User: How can a nanobody grip a small, largely helical surface where exposed hydrophobic side chains lie among charged and polar ones? Covering the greasy parts risks burying their neighbours without partners. The target is a carrier domain-containing protein from Pseudonocardiaceae.

Target sequence: MPTPAFDSILLRHLRFAPDGQPLEPDASLRELGLDSMRSVELLFDLEDHYQVTLDEEALNAATFATPRSLYDAVLRAGGSESGALAS

Starting nanobody: QVQLAESGGGLVQPGGSLRLSCSASGGGIKFDAYGWYRQAPGKQRELVASIKTDEGGTTNYADSVKGRFTISRDNVEKRVYLEMNNLKPEDTAVYYCNAVDDWRQYWGQGTQVTVSS

The predicted pose of the binder on its target:
Amino acid sequence: MPTPAFDSILLRHLRFAPDGQPLEPDASLRELGLDSMRSVELLFDLEDHYQVTLDEEALNAATFATPRSLYDAVLRAGGSESGALAS
Amino acid sequence: QVQLAESGGGLVQPGGSLRLSCSASGGGIKFDAYGWYRQAPGKQRELVASIKTDEGGTTNYADSVKGRFTISRDNVEKRVYLEMNNLKPEDTAVYYCNAVDDWRQYWGQGTQVTVSS
Repeated sequence: MPTPAFDSILLRHLRFAPDGQPLEPDASLRELGLDSMRSVELLFDLEDHYQVTLDEEALNAATFATPRSLYDAVLRAGGSESGALAS
Repeated sequence: QVQLAESGGGLVQPGGSLRLSCSASGGGIKFDAYGWYRQAPGKQRELVASIKTDEGGTTNYADSVKGRFTISRDNVEKRVYLEMNNLKPEDTAVYYCNAVDDWRQYWGQGTQVTVSS
């Protein structure tokens, strides 16, 4: 389940962020304005915050489909909220 | 398979100019966009400029380089360029060529740009 800390990082890179509503874990990130170019900077922010590196296998459309799928990829790369850097 | 190679970095005085070039090689992948990123010591890698490969060729620039840097590309040669004018000491960094296709990212090894008197 994506956390508020994760969502705050993700929201900085969404062109069409929700108006005052929580980010739905299964919402389409593409429909919210994420594209391949924005994903480069998003990934830099996530990897820096969680101190992980997503490998080539993780960089695909399924991973970037929703907040949940992206968060799960961060966890699979070894990320945790307890090890994350303060933003 | 896909390889990106940067060239054109170097040492230049403040106010000077450099032109970075990036060539893409490898089998038949059409990229969605190219970008130039830079990383100064102790800082995060940041976007400098990007260009989409569609007919519109939409470009985007970091605020710190607008009016000084120009990104362009050559579809036939699969090359992308960064023309850097009026260079400042704060432009000192390793510059990386980037290409993206269907969420996949490809990176060059970087070229050093140093702006110093």

Advisor: The structures here are computed, so every effect on binding is a prediction rather than a measurement. Numbering runs sequentially along each chain, without an antibody scheme.

Initially, the binder's CDR3 lies against target residues including Ser36, Val40 and Phe64, while its framework residues Tyr37 and Trp107 cover target Val40 and Phe44. Each design modifies the template, meaning the best binder so far, and is compared with it.

User: What do D32N and R104K do together?

Advisor: Binder Asp32 in CDR1 grazes target Ser36, and Arg104 in CDR3 grazes target Leu59. Predicted affinity is much lower. No reliable binding pose emerges, and these faint contacts do not reveal which substitution is responsible.

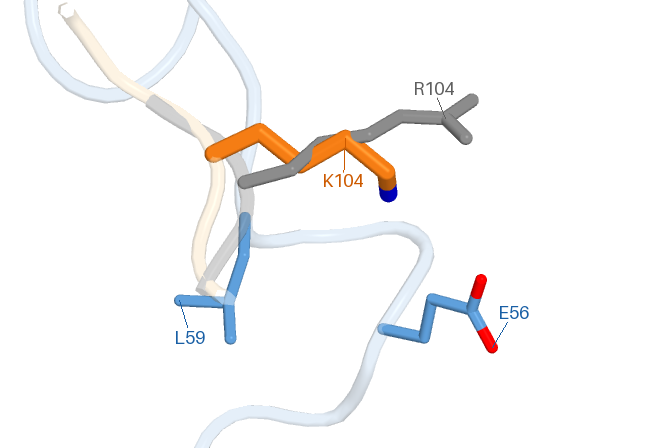
R104K near target Glu56 and Leu59, with the old side chain gray, the new one orange and target residues blue. The close-ups each come from a single predicted structure, whose polar contacts are dashed; the text follows the consensus of the predictions, so the two can differ.

User: What about S50G?

Advisor: Binder Ser50 in CDR2 only brushes target Met37. The design is far inferior by the score and cannot be placed with confidence. Glycine may loosen the local backbone, since the lost contact alone explains little.

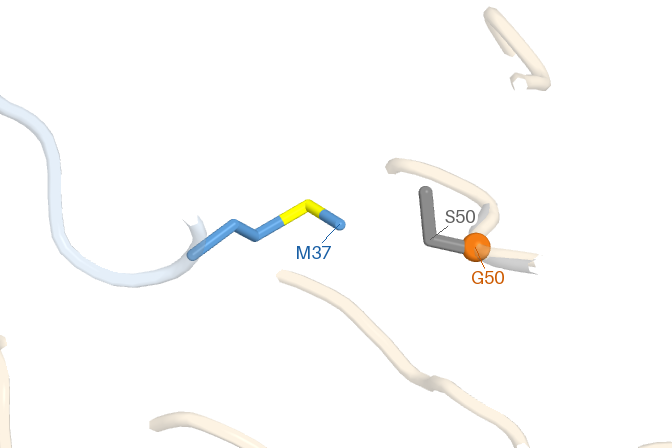
S50G overlaid on the template's pose, beside target Met37.

User: And N98A with D102G?

Advisor: Both sit in CDR3, where Asn98 lightly touches target Val40 and Asp102 skims target Ser36, Asn60 and Ala61. Predicted affinity is far lower, with no dependable pose. The loop may lose its shape, through either substitution or both.

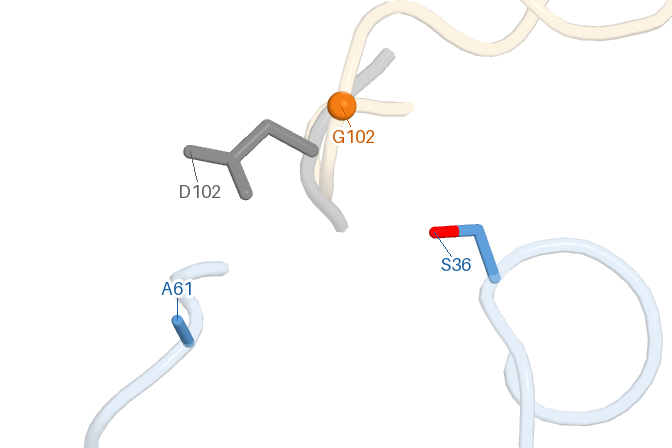
D102G overlaid on the template's pose, near target Ser36 and Ala61.

User: How does K52Y fare with N98D?

Advisor: Binder Lys52 in CDR2 just reaches target Asp35 and Met37, and binder Asn98 grazes target Val40. By the score, the pair is greatly inferior. The modelled complex is too uncertain to show new contacts or separate the two effects.

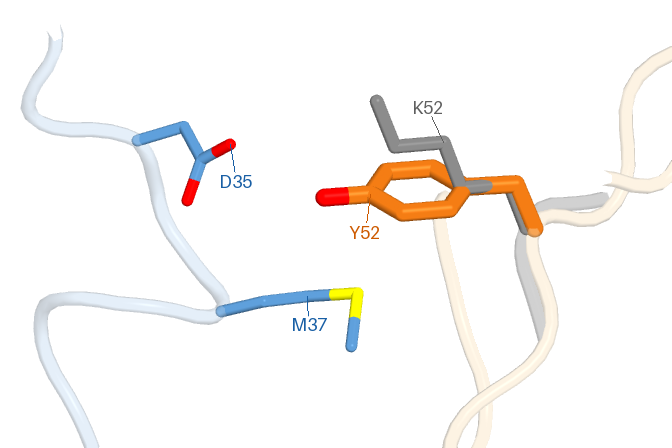
K52Y superimposed on the template's pose, with target Asp35 and Met37.

User: What happens with W103N?

Advisor: Binder Trp103 in CDR3 nestles among target Leu34, Asp35, Ser36, Ser39, Asn60, Ala61 and Phe64, with a backbone hydrogen bond to Ser36. Predicted affinity is much lower, and no convincing pose remains. Small, polar asparagine probably cannot fill the space that the ring occupies.

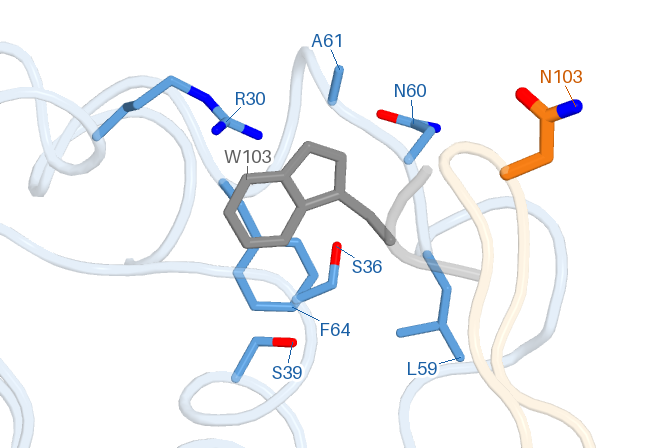
W103N overlaid on the template's pose, near target Ser36, Ser39, Asn60 and Phe64.

User: And W103F?

Advisor: This replaces the same tryptophan, lodged between target Ser36, Phe64 and their neighbours. The design is far superior by the score and becomes the template. Phe103 keeps all those contacts and also reaches target Arg30, which gains a salt bridge to binder Asp102. The smaller aromatic ring plausibly fits better, letting the loop settle where those charges can pair.

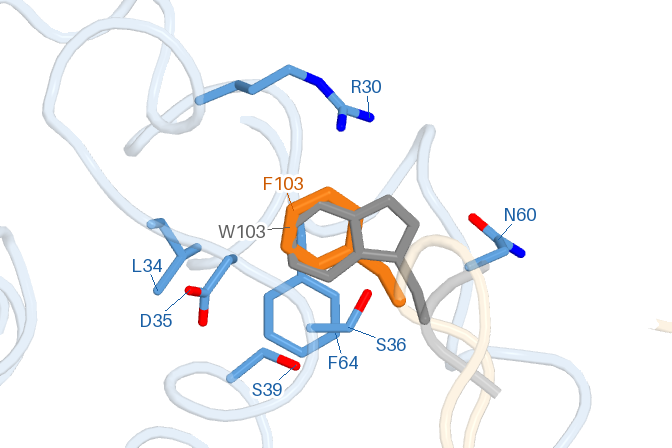
W103F among target Arg30, Leu34, Asp35, Ser36, Ser39, Asn60 and Phe64.

User: What about N98K with F103N?

Advisor: Binder Asn98 has marginal contact with target Val40, while binder Phe103 fills the pocket bordered by target Arg30, Ser36 and Phe64. Predicted affinity is far lower, and the binder has no trustworthy placement. Losing the ring is a likely cause, given W103N, though the lysine may contribute.

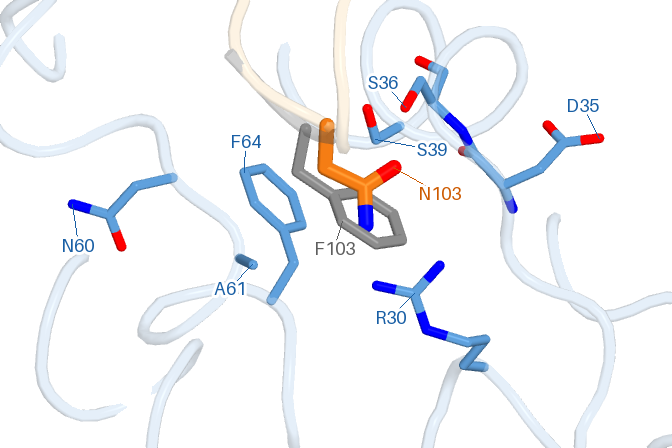
F103N superimposed on the template's pose, near target Arg30, Ser36 and Phe64.

User: What does K52L do?

Advisor: Binder Lys52 now only brushes target Asp35. Predicted affinity is essentially unchanged, so the template stays. Leucine makes no consistent target contact, suggesting that lysine's charge contributes little here.

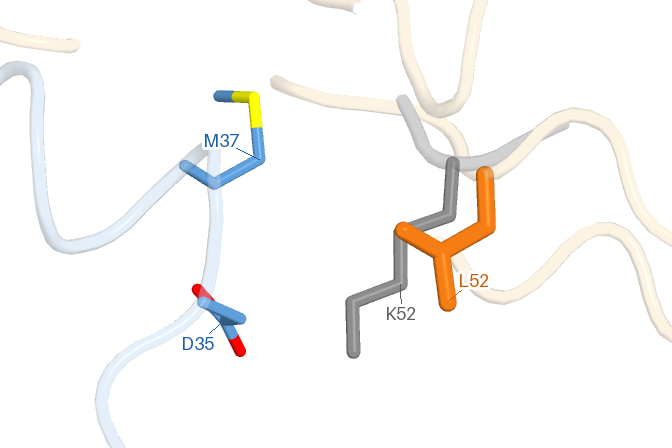
K52L beside target Asp35 and Met37.

User: And D102E?

Advisor: Binder Asp102 forms the salt bridge with target Arg30 and a backbone hydrogen bond to target Ser36. The design is far inferior by the score. Glu102 instead makes a backbone-to-backbone hydrogen bond with target Ala61, and binder Phe103 loses contact with Arg30. The charge is preserved, so the extra methylene probably spoils the geometry.

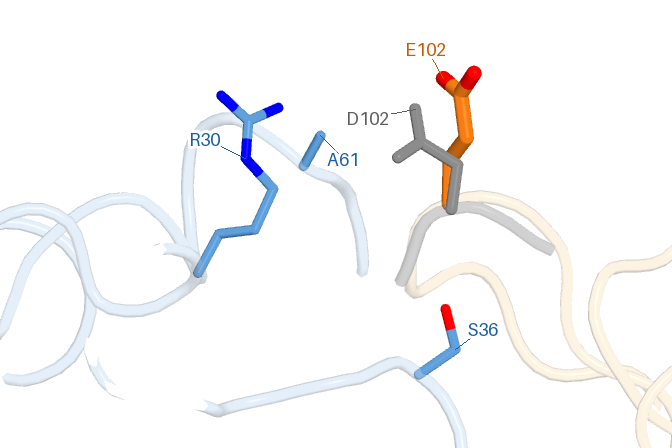
D102E with target Arg30, Ser36 and Ala61.

User: How about D102S?

Advisor: This replaces the same aspartate, the partner of target Arg30 and Ser36. Predicted affinity is much lower. Serine merely skims target Ser36, Asn60 and Ala61. A new hydrogen bond from binder Gln44 to target Asp45 apparently cannot make up for the missing salt bridge.

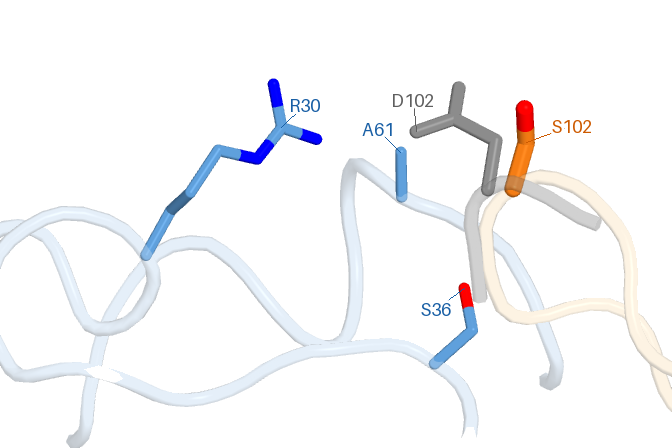
D102S near target Arg30, Ser36 and Ala61.

User: What comes of R104E?

Advisor: In this template, binder Arg104 rests against target Asn60. By the score, the charge reversal is greatly inferior. Glutamate still rests there, so the contacts do not explain the result. Repulsion from a target that is acidic overall is one possibility.

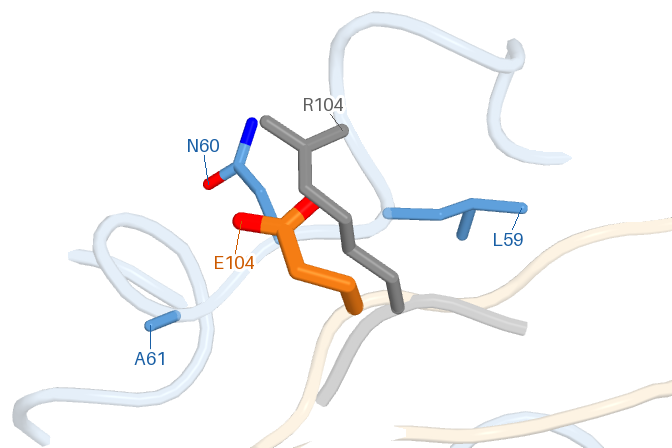
R104E beside target Leu59, Asn60 and Ala61.

User: What about K52Y alone?

Advisor: Binder Lys52 makes only glancing contact with target Asp35. Predicted affinity is higher, and K52Y joins W103F in the template. Tyrosine hydrogen-bonds to Asp35 and lies against both it and target Met37, so a ring carrying a hydroxyl seems to suit this mixed patch. That points to N98D as the trouble in the earlier pair, although the template also differs.

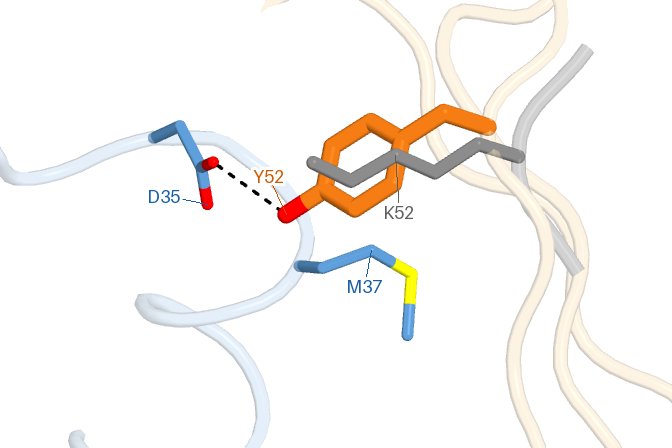
K52Y with target Asp35 and Met37.

User: And F103Y together with Q105H?

Advisor: Binder Phe103 occupies the pocket running from target Arg30 to Phe64, while Gln105, also in CDR3, leans on target Val40 and Leu59. The design is superior by the score, and both substitutions enter the template.

Tyr103 retains the ring's contacts and adds a hydrogen bond to the backbone of target Leu34. His105 keeps glutamine's contacts, adds packing against target Ser39, Leu43 and Phe64, and hydrogen-bonds to Ser39. Both may help by satisfying polar groups amid close packing, but neither can be credited separately.

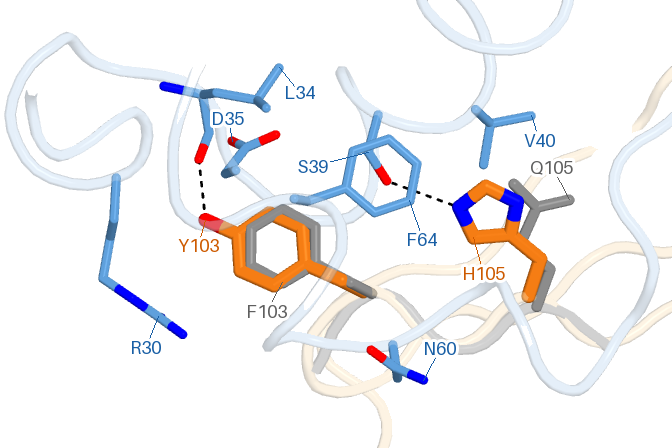
F103Y and Q105H among target Arg30, Leu34, Ser39, Val40 and Phe64.

User: What does V100Q do?

Advisor: Binder Val100 in CDR3 sits against target Ser36 and Met37. Predicted affinity is lower. Glutamine touches the same residues, so the cost may come from confining a flexible, polar side chain without gaining a hydrogen bond.

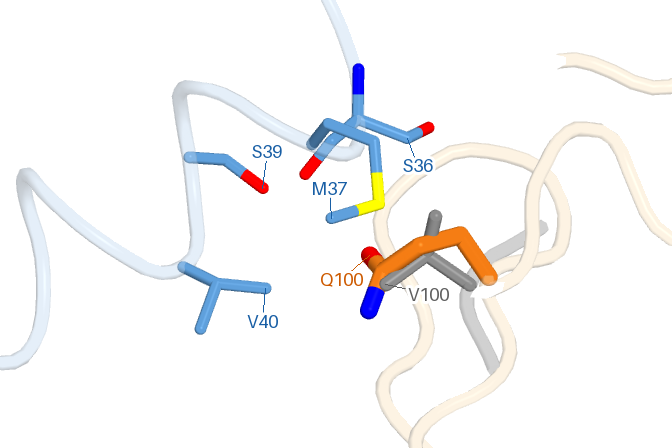
V100Q near target Ser36, Met37, Ser39 and Val40.

User: And S50Y?

Advisor: Binder Ser50 now lies against target Met37. The design is about equal by the score, and the template keeps serine. Tyrosine contacts the same methionine and finds no new partner, suggesting that extra bulk is tolerated but adds little.

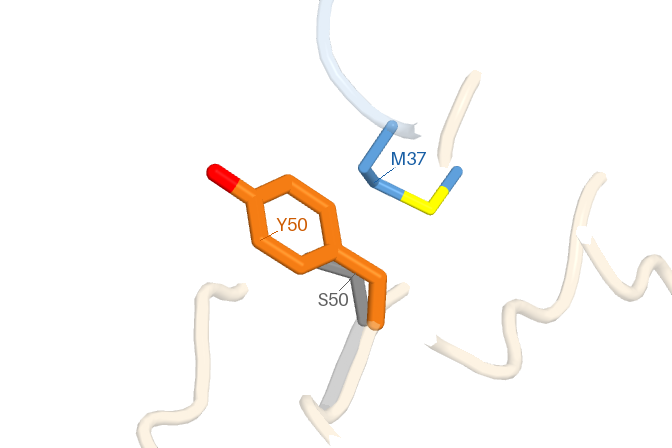
S50Y beside target Met37.

User: How do D32E and V100Q fare together?

Advisor: Binder Asp32 now hydrogen-bonds to target Ser36, and binder Val100 contacts target Ser36 and Met37. The pair is inferior by the score. Glu32 preserves the hydrogen bond, while Gln100 keeps valine's contacts and also reaches target Val40. V100Q is unfavourable alone and may account for the result, leaving the effect of D32E unclear.

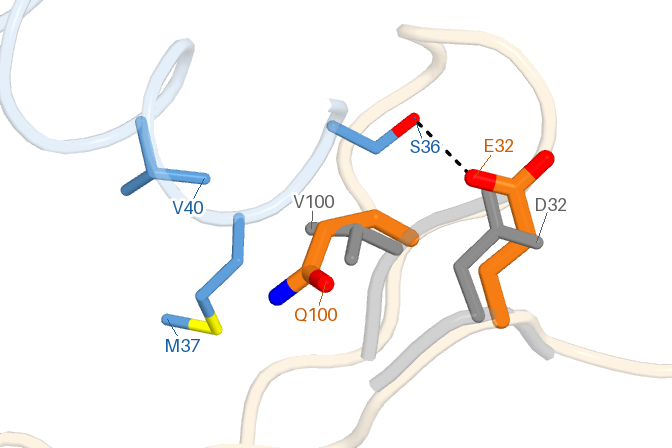
V100Q and D32E with target Ser36, Met37 and Val40.

User: Which design is best overall?

Advisor: It carries K52Y, W103Y and Q105H relative to the start. Its predicted affinity is much higher than the starting nanobody's, and its interface is modelled with confidence.

Final sequence: QVQLAESGGGLVQPGGSLRLSCSASGGGIKFDAYGWYRQAPGKQRELVASIYTDEGGTTNYADSVKGRFTISRDNVEKRVYLEMNNLKPEDTAVYYCNAVDDYRHYWGQGTQVTVSS

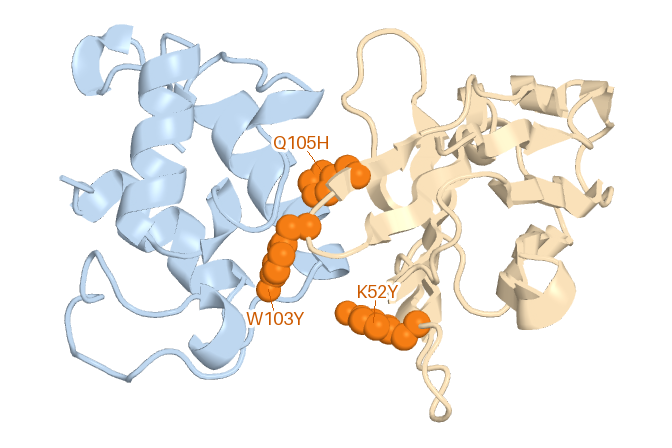
The whole final complex, with the target pale blue, the binder pale orange and side chains that differ from the start as orange spheres.

User: What does this target want from a binder?

Advisor: The predictions favor rings that pack closely while offering hydrogen bonds. In CDR3, that means a single aromatic ring at position 103, best seen as Tyr103 paired with His105, reaching target Leu34, Ser39 and Phe64. Beside it, binder Asp102 appears to have the charge and length for target Arg30, and compact, nonpolar binder Val100 suits target Ser36 and Met37. In CDR2, Tyr52 engages target Asp35 and Met37. The binder's unchanged framework residues Tyr37 and Trp107 cover target Val40 and Phe44, with Tyr37 also hydrogen-bonding to target Glu41.

In the binder, the predictions disfavor asparagine at 103, glutamate or serine at 102, glutamate at 104, glutamine at 100 and glycine at 50. They also lean toward keeping Asn98, although it is only ever changed alongside another residue.